Q: The target is a response regulatory domain-containing protein from unclassified Candidatus Omnitrophota.

Target sequence: MVQMLKKLFGLAKKDNNEAVRKTIITVEDNDVDIKLIKRILERKYNVITAENGEVGLKMIREHKPDLVVLDCAMPVMTGNEMCKIMKQDEALRSIPVLFLTGINTPQNILECFELDAENHLSKPINPKILLAQVDAILLGHETN

Starting minibinder: MKLMTAREIAELFLSVKNTIENAAEEIDEEDLVAFYLAIVILRRKYYKAYKNLGDEKAQKEILEASRELIEAVNKYVEEKRRRRRQ

The predicted pose of the binder on its target:
């Protein structure tokens, strides 16, 4: 039954043989979370961190990362507001966004998709889920 | 790959949820993570397809049908992590 579900979804392991590391910008104001996210992702990716939305936007414009991992609940500029700014900017709107949130209401999930984000992950962060989701997003934007 | 209807996707998600709940102890964490990823990919694919068709009802049906399944997967992933720490 589990094997049937895997076959139905067409799940196959893809080899990751990138010669140049993809760049991820992580925007998160919580010191513990930002260090955890960096530690999980830096094994495989070039990770740049920003402690708030204003610094994050500056870095995103400067570096044009392959993915932004974005905390929803930041002071001053929320992750949703930041994502909206990115999607309205022609130079930035193609950059995929992965939200992190401690709040998983149906309204927050709907808003994530209306902002054209790739997905939204709940806290506390599961390292295997975060890495698997990032891998899938970056492969999806590369192959098609 | 043919486009499934919102009803077909919802029935698939319910079937997957029931399978996971009936066999949760037999499904390891790696398989639960793989199911989570497959669900998220499929949800986004069909959400975008129905958005392009202007079908707001189907868009909302897809998101709601996936919600309970994703919550169940997250629950069992966390249970697997907790057991390994004991």
């Amino acid at each position: 039954m589990v094997q049937m579900l895997k076959k139905l979804f067409g799940l196959a392991k893809k080899d990751n043989n990138e010669a140049v590391r993809k760049t991820i910008i992580t925007v998160e104001d919580n010191d513990v979370d930002i260090k955890l996210i960096k530690r999980i992702l830096e094994r495989k990716y070039n990770v740049i961190t920003a402690e708030n939305g204003e610094v994050g936007l500056k870095m995103i414009r400067e570096h044009k990362p392959d993915l932004v991992v974005l905390d929803c609940a930041m002071p001053v500029m929320t992750g949703n507001e930041m994502c909206k700014i990115m999607k309205q900017d022609e130079a930035l709107r193609s950059i995929p966004v992965l939200f992190l949130t401690g709040i998983n209401t149906p309204q927050n999930i709907l808003e994530c998709f209306e902002l054209d984000a790739e997905n939204h992950l709940s806290k506390p962060i599961n390292p295997k889920i975060l890495l698997a989701q990032v891998d899938a997003i970056l492969l999806g934007h590369e192959t098609n | 790959m043919k486009l499934m209807t919102a009803r077909e996707i919802a029935e698939l998600f319910l079937s997957v949820k029931n399978t996971i709940e009936n066999a949760a102890e037999e499904i390891d964490e790696e398989d639960l993570v793989a199911f989570y990823l497959a669900i998220v990919i499929l949800r986004r694919k069909y959400y975008k397809a129905y958005k392009n068709l202007g079908d707001e009802k189907a868009q909302k049906e897809i998101l709601e049908a996936s919600r309970e399944l994703i919550e169940a997967v997250n629950k069992y992933v966390e249970e697997k992590r907790r057991r390994r720490r004991q």

A: Every structure and binding effect described here, however plausible, is a computed prediction rather than a measurement.

Q: With the starting binder as the baseline, what does D31I/Y36W do?

A: The predicted effect is strongly negative, so the baseline stays. In the binder's second helix, Asp31 lies against target Val2 and forms a salt bridge with Lys6, while Tyr36 hydrogen-bonds to target Asn119 and rests on Leu121 and Ile129. Isoleucine lacks the charge and tryptophan the hydroxyl, but the variant cannot be placed reliably on the target, and neither change can be singled out.

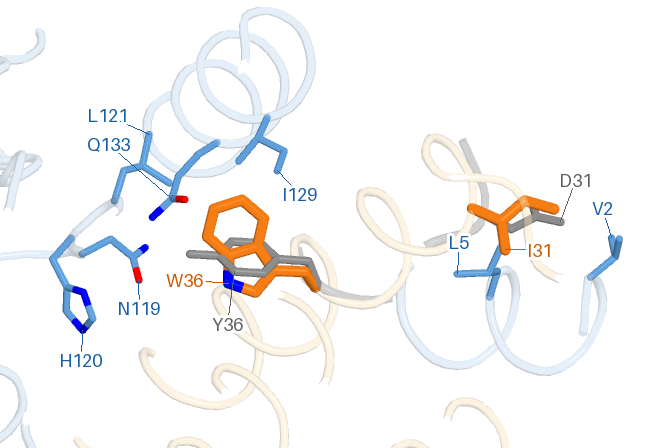
D31I/Y36W, with old side chains gray, new ones orange and target residues blue, including Val2, Asn119, Leu121 and Ile129. In every panel, a dashed line is a polar contact in that particular model; some don't hold up in repeat predictions, and the text doesn't count them.

Q: What about L12Y/R84Y?

A: This pair has a negative predicted effect and is dropped. Binder Leu12, in the first helix, grazes target Leu8, and binder Arg84, in the third, sits near the like charge of target Lys128. Removing that repulsion sounds helpful, but the variant has no dependable bound structure to explain the result.

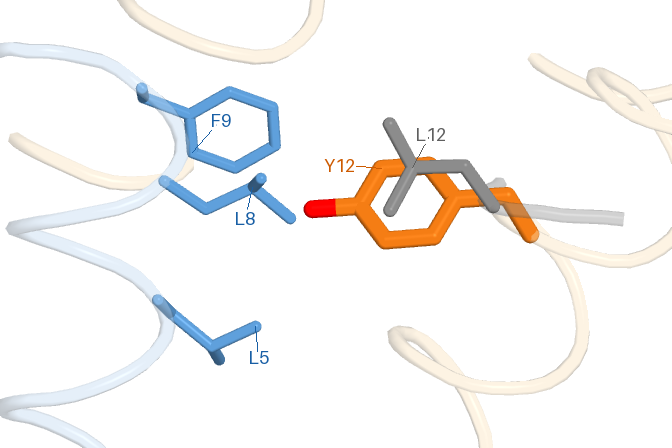
L12Y beside target Leu5, Leu8 and Phe9.

Q: How does E29W fare?

A: Its predicted effect is neutral, and it is not kept. Binder Glu29, in the second helix, forms a salt bridge with target Lys128, whereas tryptophan lies against target Asp135. The binder shifts: its Leu32 meets target Lys128 and Ala132, while its Tyr36 leaves target Asn119 and Leu121. The gains and losses may cancel.

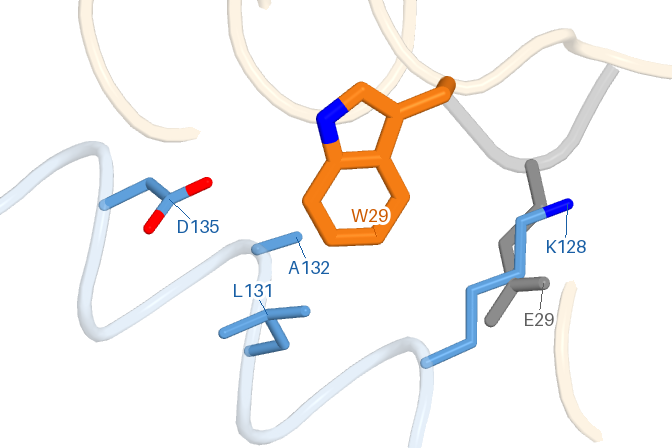
E29W near target Lys128, Ala132 and Asp135, with the old binder overlaid on the new pose.

Q: And V33I?

A: The predicted effect is negative, so valine stays. Binder Val33, in the second helix, rests against target Lys128. Isoleucine is only one carbon larger, which could mean that space is tight, but the variant's placement is too uncertain to show a clash.

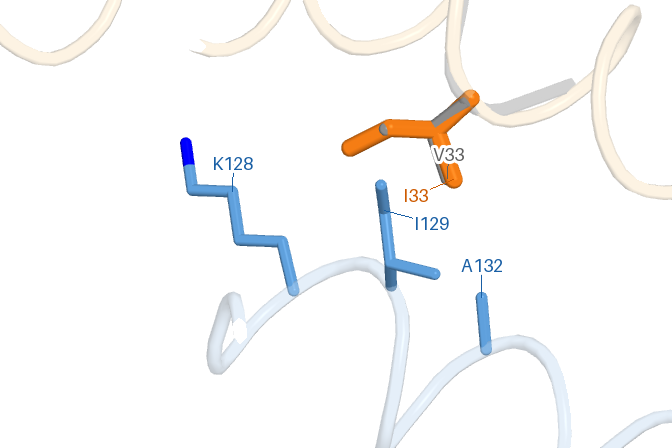
V33I with target Lys128, Ile129 and Ala132.

Q: What happens with Y47F/K60R?

A: The predicted effect is positive, and both changes enter the baseline. In the binder's second helix, Tyr47 contacts target Phe113, and phenylalanine keeps that contact while adding Leu110. In the third helix, Lys60 has no consistent partner, while arginine just reaches target Leu110. Shedding a hydroxyl plausibly suits this hydrophobic patch, although the trial does not separate the changes.

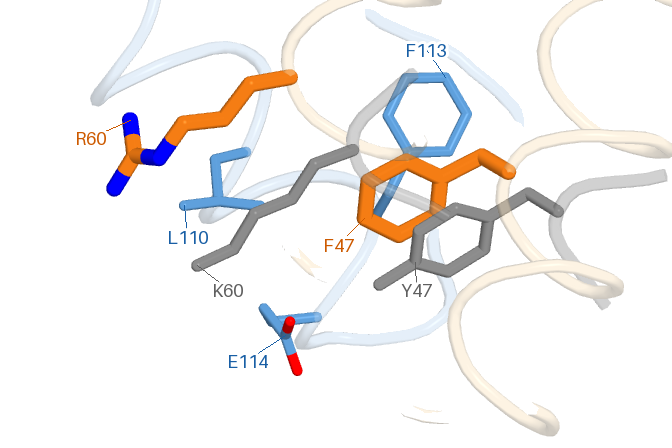
Y47F/K60R near target Leu110, Phe113 and Glu114.

Q: What does F35L/L63Y do?

A: Here the predicted effect is negative, and neither change is retained. Binder Phe35, in the second helix, covers target Val2 and Leu5, but the smaller leucine reaches only Leu5. Binder Leu63, in the third, fits against target Ile109, Leu110 and Phe113, and tyrosine gives up Leu110. The hydrogen bond from binder Tyr36 to target Asn119 also disappears. Poorer coverage of either hydrophobic patch could be responsible.

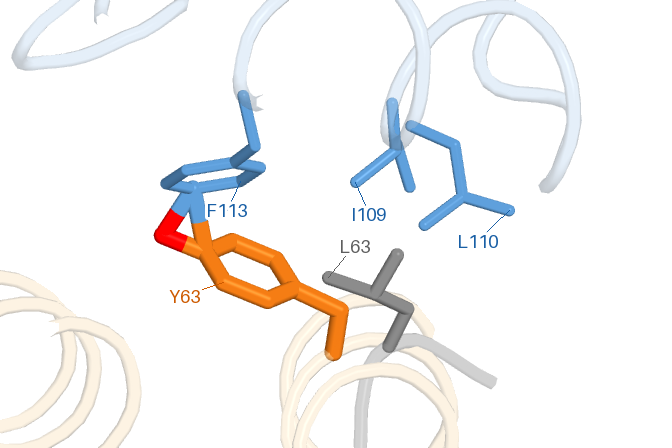
L63Y beside target Ile109, Leu110 and Phe113.

Q: How about N74E?

A: It has a positive predicted effect and joins the baseline. At this position in the binder's third helix, asparagine and glutamate both merely brush target Ser122 and Ile129, so the contacts do not explain the gain. Glutamate's charge or greater preference for helices might contribute.

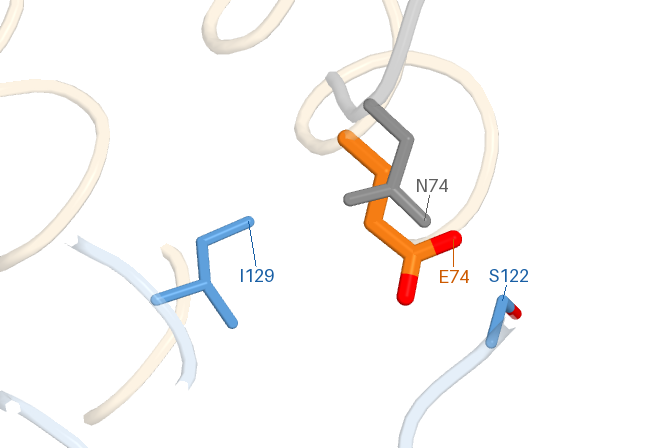
N74E with target Ser122 and Ile129.

Q: What comes of R67K?

A: The predicted effect is neutral, leaving the baseline as it is. Binder Arg67, in the third helix, has no lasting contact with the target. Lysine keeps the charge and only skims target Asn104 and Pro106, apparently too lightly to matter.

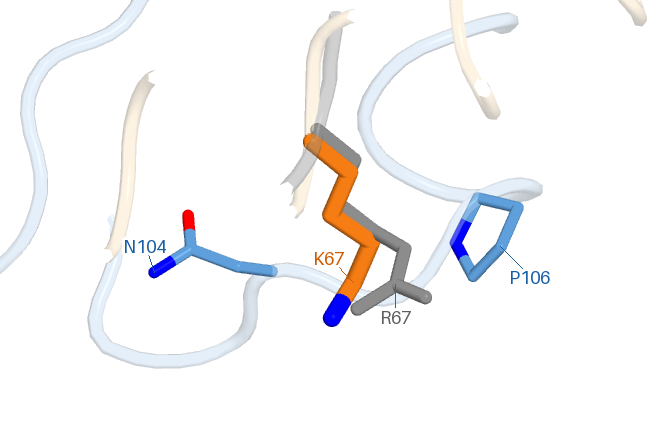
R67K near target Asn104 and Pro106.

Q: And L37F/V40Y, in the second helix?

A: Together their predicted effect is negative, so both are discarded. Binder Leu37 sits against target Ala132, Gln133 and Ala136, while phenylalanine meets Ala136 and Leu139. Binder Val40 contacts target Asn119, and tyrosine adds Gln133, Ala136, Ile137 and a hydrogen bond to Glu118. However, binder Arg44 loses its contact with target Phe113 and its salt bridge with Asp116. The larger rings may gain their contacts at a neighbor's expense.

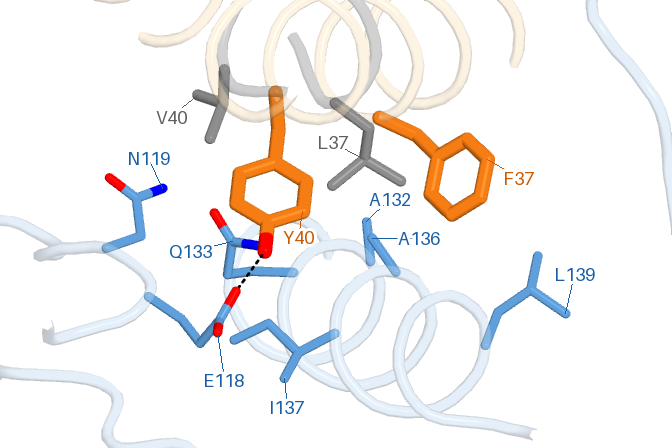
L37F/V40Y among target Glu118, Asn119, Gln133, Ala136 and Leu139.

Q: How does V16I/E30D fare?

A: The pair's predicted effect is positive, making this the new baseline. In the binder's first helix, Val16 touches target Leu5 and Phe9, whereas isoleucine touches just Phe9. In the second helix, Asp30 preserves the salt bridge that Glu30 makes with target Lys128. Neither gains a partner, so the contacts offer no clear explanation.

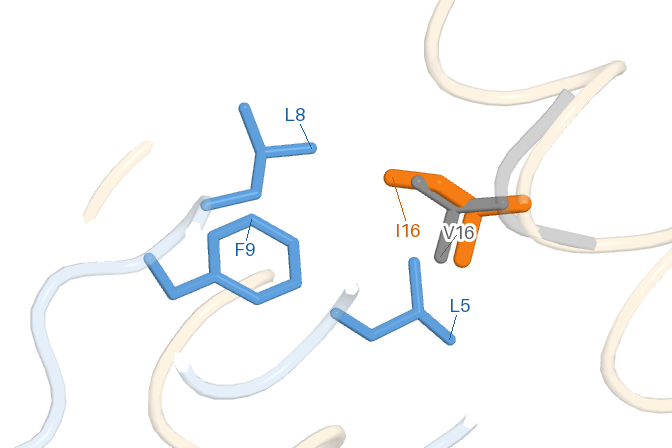
V16I beside target Leu5, Leu8 and Phe9.

Q: What does the reversal I16V do on its own?

A: Its predicted effect is negative, so Ile16 stays. Valine regains target Leu5 alongside Phe9, but the salt bridge between binder Lys48 and target Asp116 is lost. Since binder Asp30 is unchanged, this trial isolates a preference for isoleucine. Its extra bulk perhaps seats the binder better against the target's hydrophobic N-terminal helix.

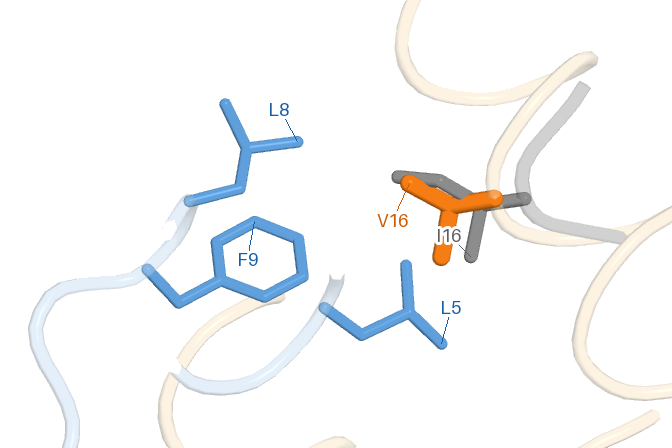
I16V beside target Leu5, Leu8 and Phe9.

Q: What about V40Y/R67K?

A: The predicted effect is negative, and the baseline holds. Binder Tyr40 keeps valine's contact with target Asn119, adds Gln133 and hydrogen-bonds to Glu118, while binder Lys67 gains target Pro106. Yet binder Leu37 parts from target Gln133 and Ala136, and binder Arg44 loses its hydrogen bond to the backbone of target Asp116. With R67K neutral on an earlier baseline, tyrosine is the likelier cause, possibly by crowding its neighbors.

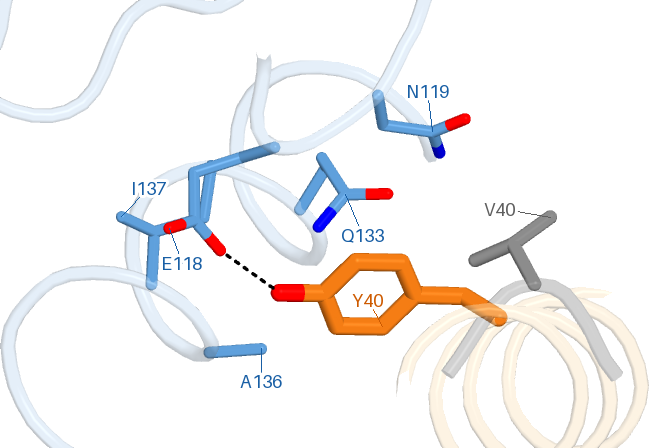
V40Y with target Glu118, Asn119, Gln133 and Ala136.

Q: What happens with F35M/E74R?

A: This trial gives a negative predicted effect, and neither change carries forward. Binder Phe35 lies across target Val2, Leu5 and Lys6, whereas flexible methionine finds no stable partner. Binder Arg74 settles against target Ser122 but reverses glutamate's charge. Elsewhere, binder Tyr36 loses its hydrogen bond to target Asn119, and binder Lys48 its salt bridge with target Asp116. Both trials that remove the Phe35 ring fare worse, suggesting that it matters, though neither isolates it.

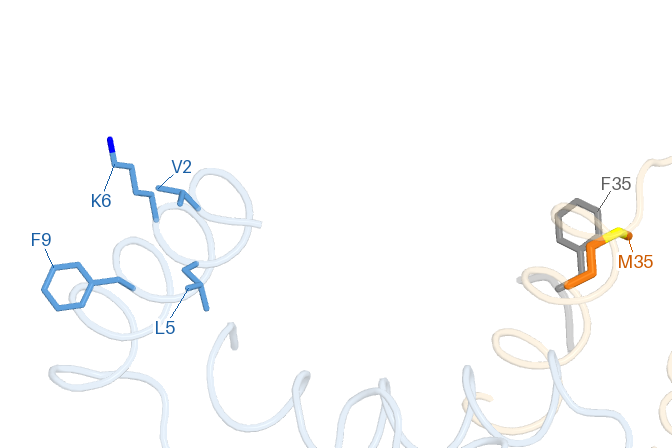
F35M near target Val2, Leu5, Lys6 and Phe9.

Q: And E29Q/R44K?

A: The predicted effect is negative, so the pair is set aside. Binder Gln29 replaces the salt bridge to target Lys128 with a hydrogen bond. Binder Arg44, in the second helix, touches target Phe113, forms salt bridges with Asp116 and Glu118, and hydrogen-bonds to the backbone of Asp116 and Ala117. Lysine retains only Glu118, probably because its amino group cannot span what arginine's broad guanidinium can. Either change could account for the decline.

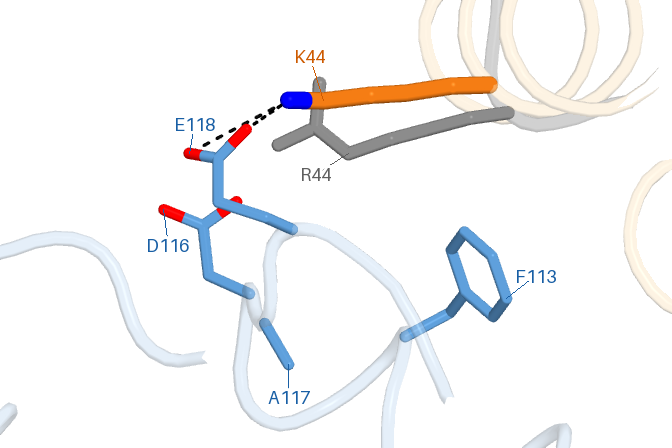
R44K with target Phe113, Asp116, Ala117 and Glu118.

Q: What does Y36W/L42W do?

A: The predicted effect is positive, and both changes join the baseline. Binder Trp36 gives up tyrosine's hydrogen bond to target Asn119, keeps Leu121 and Ile129, and adds Gln133. Further along the second helix, Leu42 has no persistent contact, but tryptophan reaches target Phe9. Binder Ile39 also gains target Phe9, and binder Ile16 gains target Leu8, while binder Val40 leaves target Asn119.

Broader hydrophobic burial may outweigh the losses, though neither tryptophan can take sole credit. Since Trp36 is tolerated here, D31I becomes the likelier problem in the first trial, allowing for the different baseline.

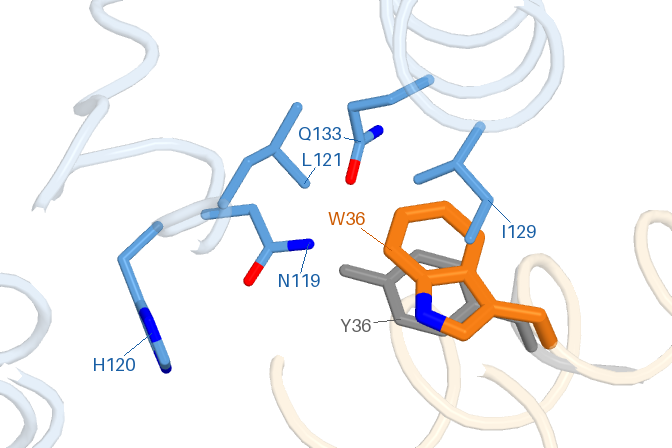
Y36W among target Asn119, Leu121, Ile129 and Gln133.

Q: How about L37F/A38F?

A: The pair has a strongly negative predicted effect and is dropped. In the binder's second helix, Leu37 contacts target Ala136 and His141, and Ala38 lies against target Phe9. Adjacent rings may overfill this part of the interface, but no trustworthy bound arrangement emerges to confirm that.

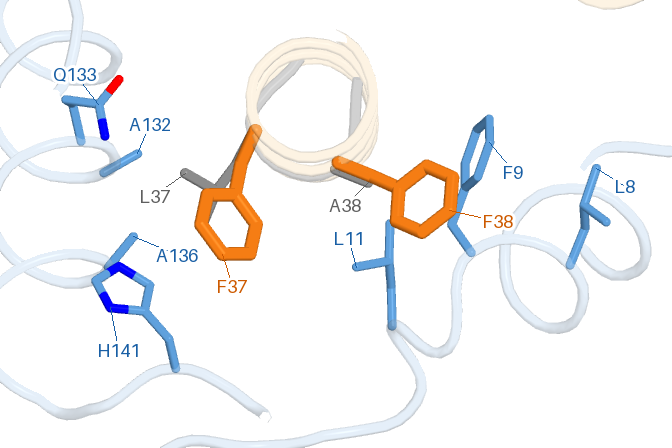
L37F/A38F near target Phe9, Leu11, Ala136 and His141.

Q: What does R67K do on this baseline?

A: Its predicted effect is neutral, and arginine remains. Neither side chain holds a contact with the target, which fits a position outside the interface. Binder Phe35 slips away from target Val2 without an evident cost.

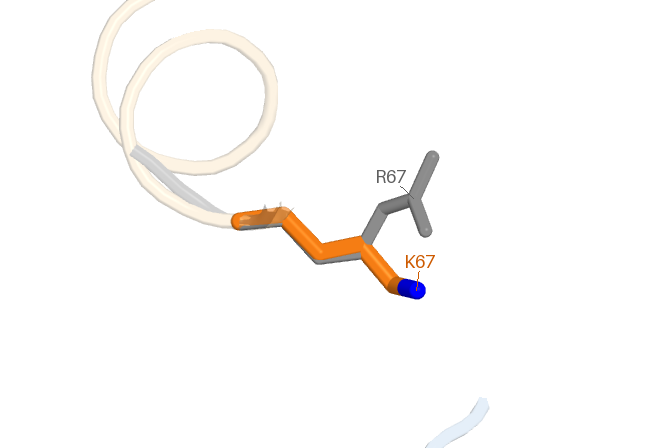
R67K, with no target residue close enough to be drawn.

Q: Which design is best overall?

A: The one carrying V16I/E30D/Y36W/L42W/Y47F/K60R/N74E. Relative to the start, the predicted effect is strongly positive, and the interface is modelled with confidence.

Final sequence: MKLMTAREIAELFLSIKNTIENAAEEIDEDDLVAFWLAIVIWRRKYFKAYKNLGDEKAQREILEASRELIEAVEKYVEEKRRRRRQ

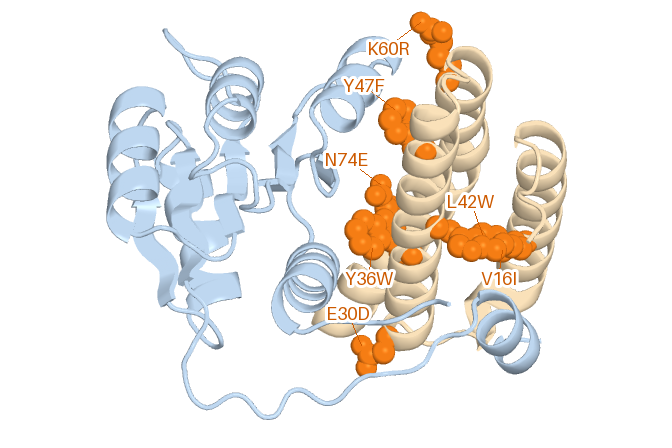
The whole final complex, with the target pale blue, the binder pale orange and side chains that differ from the start as orange spheres.

Q: What does this target want from a binder?

A: The predictions favor hydrophobic coverage of several patches. The target's N-terminal helix, around Leu5 and Phe9, takes binder Ile16 in preference to valine, along with aromatic Phe35 and Trp42. Target Leu110 and Phe113 suit nonpolar Phe47 and Leu63 on the binder, and target Leu121 and Ile129 accommodate a large ring at binder position 36.

They also favor complementary charges around those patches: binder Arg44 against target Asp116 and Glu118, binder Asp31 against target Lys6, and acidic side chains at binder positions 29 and 30 near target Lys128, although position 29 tolerates tryptophan. Glutamate is preferred to asparagine at binder position 74, for reasons the contacts leave open.

The predictions argue against extra bulk at binder positions 33, 37, 38 and 40, and against giving up the binder's Asp31 charge, Phe35 ring or Arg44 guanidinium. Most of those cautions rest on paired changes, so each position's own share remains an inference.